Biochemist: Which surface does this 82-residue minibinder cover on its target, an HNH domain-containing protein from Bacillota?

The target is: MARHAILQAFYTSEVWRLFRLTLIGERGNGCQRCGRIIAKSVDIIGHHKIELTPENVNDHSISLNPDLVELICYDCHNQEHKRFGYQNRKEVFLVYGPPLSGLLELVRQQMSRGDLIVNMDMLYSALSGLPDYDKPDALFSNVIGVQNFLIDNIKTRLGKWGTAWIVGGFPEKFKRDRLAEETGAELIYCPVSREDCLARLESNEALQYRKDEWRGYIEKWFEQYRE

The starting binder is: SRKMRGLQSWARKLAPAKTKSERKAALFSLLADIEQAKMEMSPGEAETFRVFTEVEAAAKAVLAGEIELADIQNKVYDFINQ

Here is the predicted structure of the unmutated complex.
């Protein structure tokens, strides 16, 4: 079993999620290195001043110590670690789970400069210039076309990206298993329960005006989910 | 039991904690230990699972400012000594 699995288990844990959010609430959304305001909490990286390893991640005086964690932006995180080329090149991960399970937070914690993210919400924003919650129906075929193009690039290992991260809900076992097999992806499940997803929705101030819509997304995911 | 010794170990860590940061680290360590223990529990450990879930909820309530840290210490002590 790869040593990276132990670190992935820590970063997908509920305790890490709660720890990071607690620090964000106390410290605010400014990068602690450069001072830049980070608009979305998903983009705020909990950076350990002492690098986590499989050997020390279970030492909570290191891994869950507020004094050893900085909240920084992606640019400062990438500069600090110089992580491009650190991981095995051309690895592929399929990161999946219910709405509000923290998928992009996990990816941002683990990625290096030069990695490829494939995610519908990010593609919508990139192609429309709109916030990620505003996804015009008129652009669906264009956005899905770009996603399919990038998936094909991953299948053939086209391009100089280091690691590819395919990120989405993927509740249907057959579809995600086929995609993982076709791309050579390792599956990473973010195991957040229905109850915890709903609790996260209730506490998310930005989503309150769309709460019923998001409740529907969560319920639909769990209705479709197969292990 | 091994899981009950985990709670006792947490109580020992908390006793010397003096600063807000040390107390917070102890609370997150407790939550991490509970999460790990719950993943390791068998179906025959349902009562222990329930006790751990109650302690977990109390720890989260302290982090939210809803109850005091001493309230958790009393709950853990009571649960350990059942």

Structural biologist: A mostly helical patch, including target V15, L18, F19, T22, H60 and L64, along with acidic E14 and E26 and a loop carrying P66 and D67. Every structure and outcome here is computed rather than measured.

Biochemist: Binder S29, in helix 2, rests against target H60 and hydrogen-bonds to it. What does S29D do?

Structural biologist: Predicted affinity falls, and the variant has no reliable placement. Aspartate may be unable to replace serine's small, neutral hydroxyl.

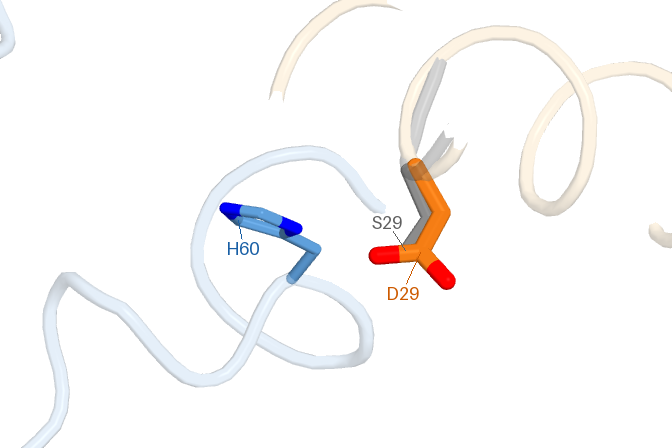
Binder S29D beside target H60, with the old side chain gray, the new one orange and target residues blue. Here and below, any dashes link polar atoms that lie close in one sampled model; some don't hold up in repeat predictions, and the text doesn't count them.

Biochemist: Binder Q8, in helix 1, has no consistent target contact. How does Q8K fare?

Structural biologist: It ranks about the same and is not kept. Lysine finds no regular partner either.

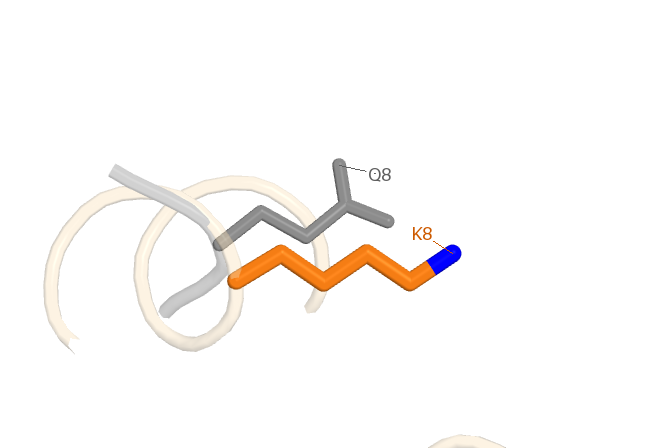
Binder Q8K, with no target residue near enough to draw.

Biochemist: Binder F28, in helix 2, lies against target V15, L18, F19, T22 and L64. What about F28S?

Structural biologist: Predicted affinity is far lower, with the binding geometry uncertain. Serine probably leaves that largely hydrophobic patch uncovered.

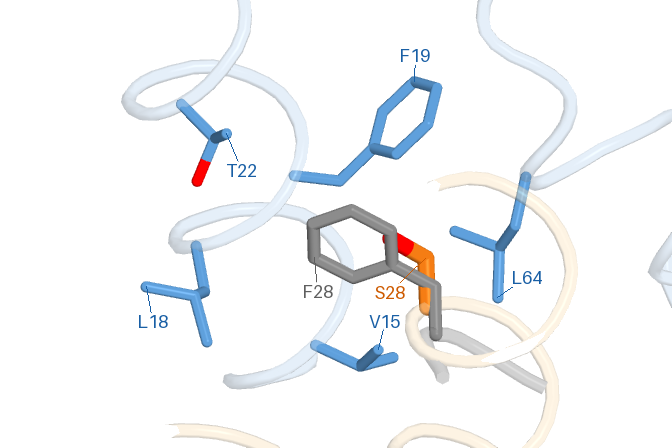
Binder F28S laid onto the earlier design's pose, with target V15, L18, F19, T22 and L64.

Biochemist: And F28M, at the same patch?

Structural biologist: It ranks far worse than the start and cannot be placed reliably. Methionine is hydrophobic, but its flexible chain may be a poor substitute for a broad, flat ring.

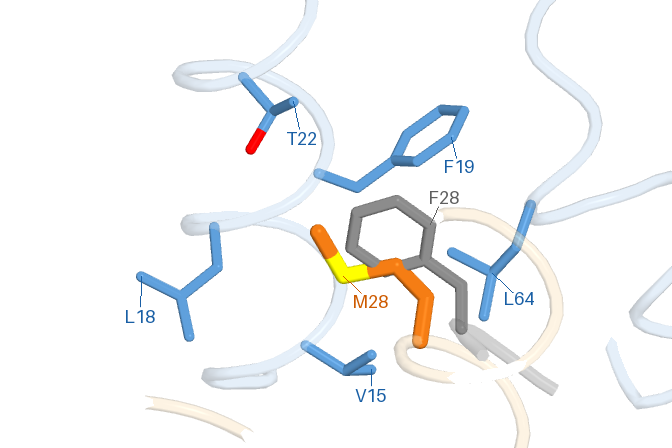
Binder F28M among target V15, L18, F19, T22 and L64.

Biochemist: Back at the binder serine that bonds to target H60, what follows from S29F?

Structural biologist: A large decrease in predicted affinity. No dependable pose emerges, but the hydroxyl is gone and the ring could crowd the target.

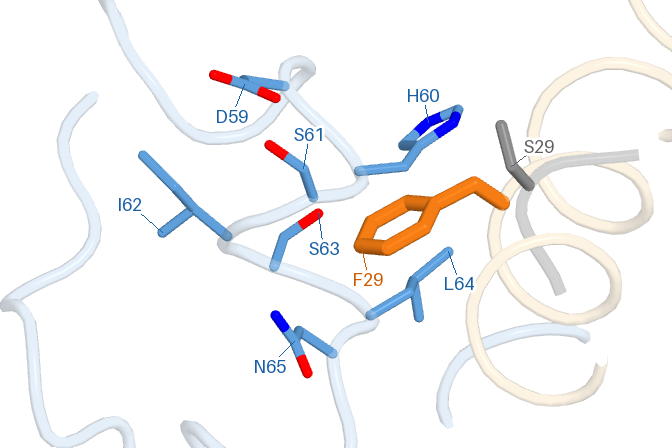
Binder S29F laid onto the earlier design's pose, with target D59 through N65.

Biochemist: What if F28R replaces the ring lying against target V15, F19 and their neighbors?

Structural biologist: Predicted affinity falls steeply, leaving the new contacts uncertain. Burying a charge among nonpolar side chains is probably costly.

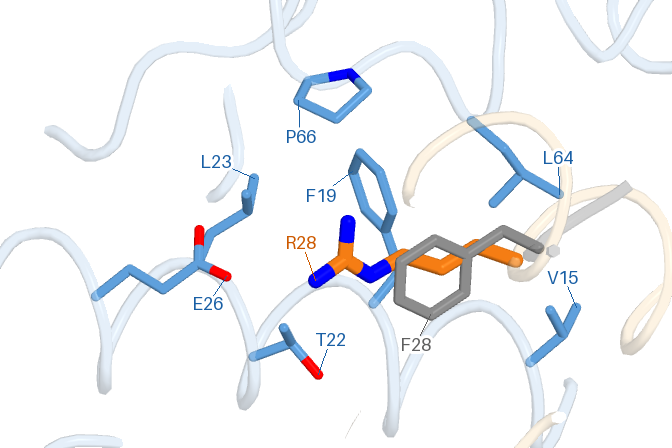
Binder F28R laid onto the earlier design's pose, with target residues including V15, F19, E26 and L64.

Biochemist: Binder K60, in helix 3, leans on target L18. How does K60L compare?

Structural biologist: It ranks worse than the start. Leucine might seem a natural partner for leucine, and without a trustworthy pose the loss is unexplained.

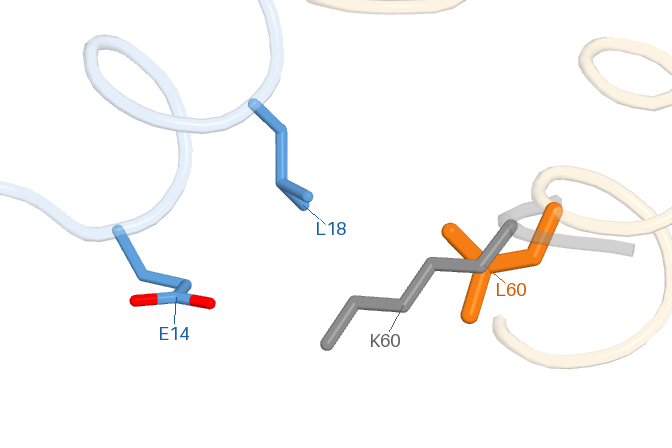
Binder K60L near target E14 and L18.

Biochemist: What does S29L do opposite target H60?

Structural biologist: Predicted affinity is much lower, and the placement is unresolved. Aspartate, phenylalanine and leucine all add bulk and remove the hydroxyl, so either change could be responsible.

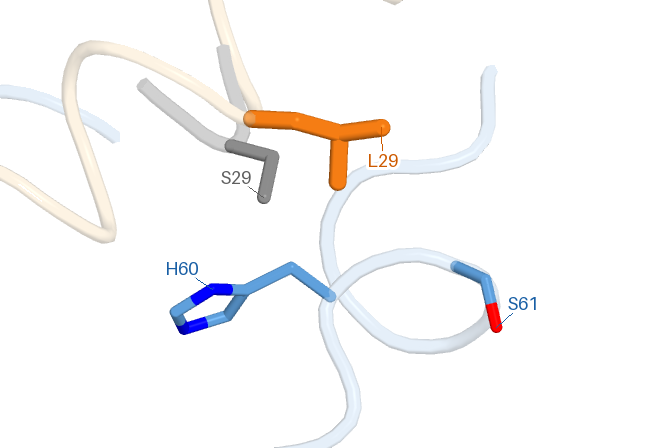
Binder S29L beside target H60 and S61.

Biochemist: And F28L, where the ring meets the patch around target F19 and L64?

Structural biologist: That ranks far worse, with no convincing pose. Together with serine, methionine and arginine, it suggests that the patch needs phenylalanine's size and shape as well as its hydrophobicity.

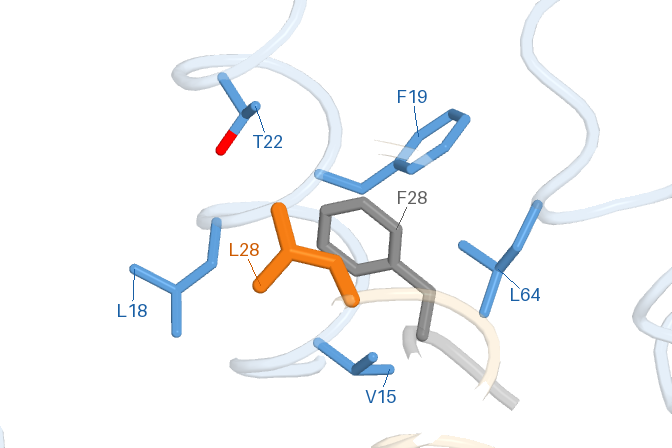
Binder F28L among target V15, L18, F19, T22 and L64.

Biochemist: Binder K24, in helix 2, forms a salt bridge with target E26 and touches P66. What happens with K24Y?

Structural biologist: Predicted affinity decreases, so the start remains the running best. The new contacts are unclear, though a rigid ring may fit poorly where a slender chain lies.

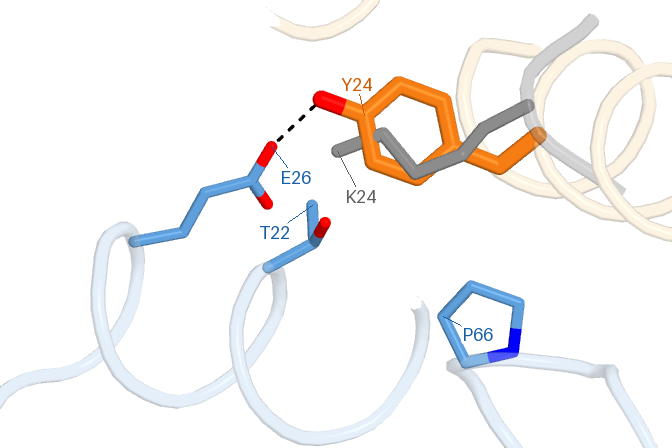
Binder K24Y near target T22, E26 and P66.

Biochemist: Binder A25, also in helix 2, just grazes target L64 and P66. What about A25T?

Structural biologist: Predicted affinity rises, making this the running best. Threonine sits against target L64 and hydrogen-bonds to its backbone, while binder S21, already a partner of target D67, gains a hydrogen bond to target N65. The added hydroxyl and methyl plausibly secure a loose contact.

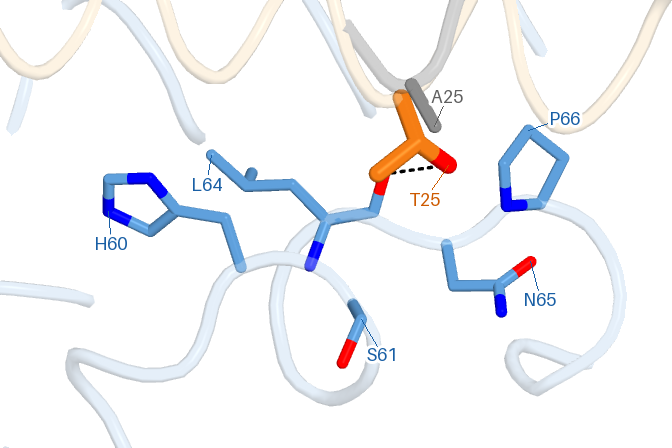
Binder A25T with target H60, S61, L64, N65 and P66.

Biochemist: With A25T in place, binder F28 covers the same hydrophobic patch. How does F28M fare at this step?

Structural biologist: It ranks far worse than the running best, again without a reliable pose. The added hydrogen bonds apparently cannot make up for the ring.

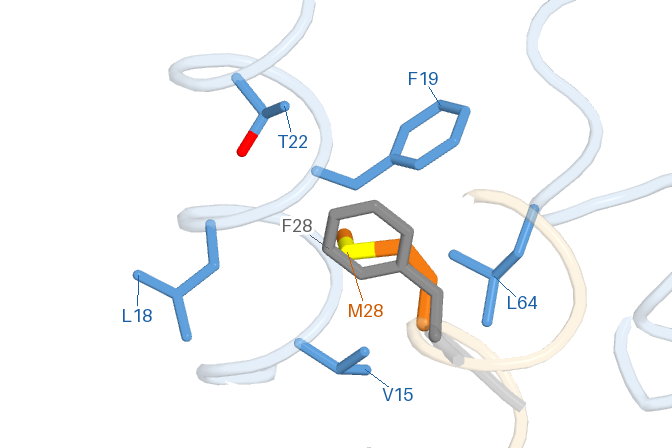
Binder F28M laid onto the earlier design's pose, with target V15, L18, F19, T22 and L64.

Biochemist: Binder K24 still pairs with target E26 and touches P66. What does K24Q do?

Structural biologist: Predicted affinity increases, and the edit joins A25T. Glutamine keeps the contact with target P66 and replaces the salt bridge to E26 with a hydrogen bond. A neutral amide may fit better, or cost less to remove from water.

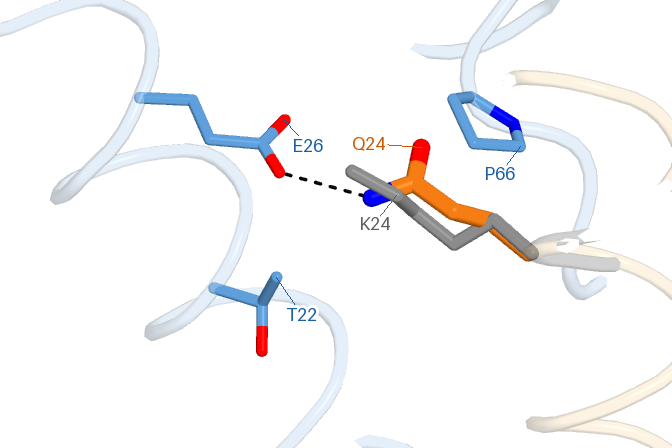
Binder K24Q near target T22, E26 and P66.

Biochemist: Binder L69, in helix 4, makes no lasting contact with the target. And L69Y?

Structural biologist: It ranks better and is carried forward. Tyrosine has no consistent target partner either, so the contacts do not explain the gain.

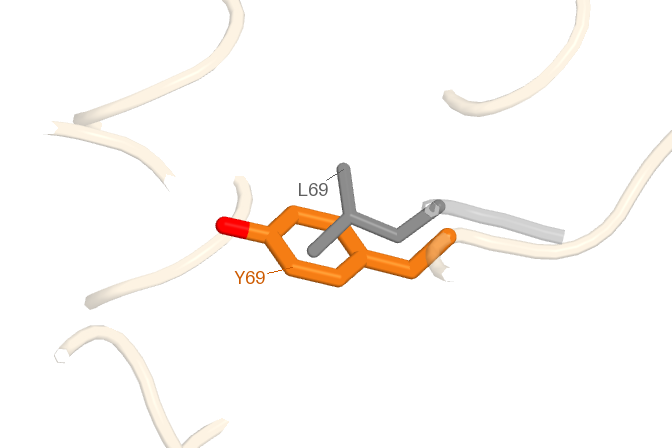
Binder L69Y, with no target residue near enough to draw.

Biochemist: Binder Q24 now hydrogen-bonds to target E26 and rests on P66. How does Q24R compare?

Structural biologist: Predicted affinity falls sharply, so glutamine stays. Arginine touches both target residues and forms a salt bridge with E26, but binder K20 loses the bridge it makes to that glutamate in the running best. The positive side chains may compete, which could also explain why glutamine outranks lysine.

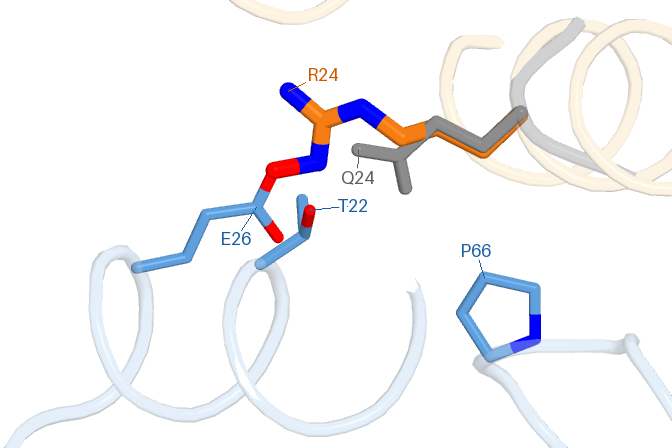
Binder Q24R near target T22, E26 and P66.

Biochemist: Binder Y77, in helix 4, lacks a regular target contact. What comes of Y77Q?

Structural biologist: Predicted affinity is essentially unchanged, and the running best stands. Glutamine likewise makes no persistent contact.

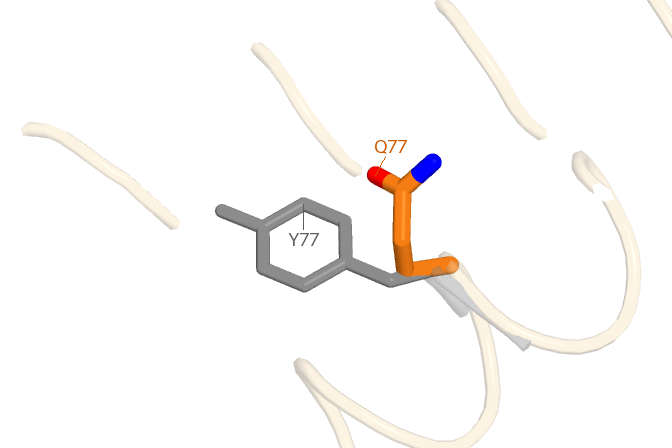
Binder Y77Q, with no target residue near enough to draw.

Biochemist: Which design ranks best overall?

Structural biologist: The one carrying K24Q, A25T and L69Y. It ranks far better than the start, and its interface is predicted with confidence.

Its sequence is: SRKMRGLQSWARKLAPAKTKSERQTALFSLLADIEQAKMEMSPGEAETFRVFTEVEAAAKAVLAGEIEYADIQNKVYDFINQ

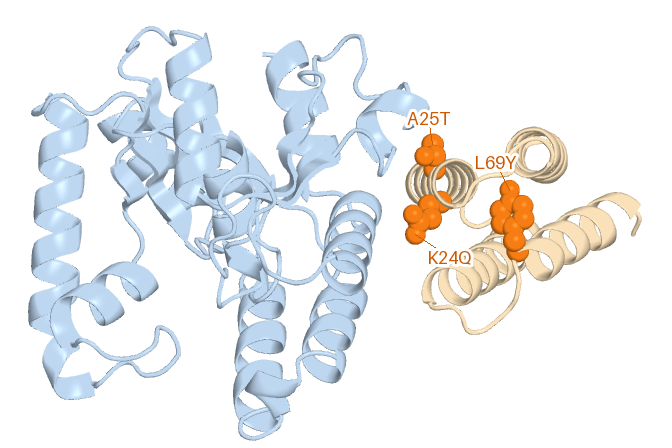
The final complex, with the target pale blue, the binder pale orange and side chains that differ from the start as orange spheres.

Biochemist: So what does this target want from a binder?

Structural biologist: The predictions favor an interface carried by binder helix 2. They favor phenylalanine at 28 on the target's hydrophobic patch, a small serine at 29 bonding to target H60, threonine at 25 reaching the backbone of target L64, and neutral glutamine at 24 sharing target E26 with binder K20. Elsewhere in the binder, lysine at 60 and tyrosine at 69 each outrank leucine, for unclear reasons.

Binder S21 also bonds to target N65 and D67, binder A32 touches target V15, and binder E35 bonds to the backbone of target E14 and V15, though no edit tests those positions.

The predictions argue against trading binder F28 for a polar or nonaromatic hydrophobic side chain, putting anything larger in place of S29, or placing tyrosine or arginine at 24, even though arginine offers a salt bridge.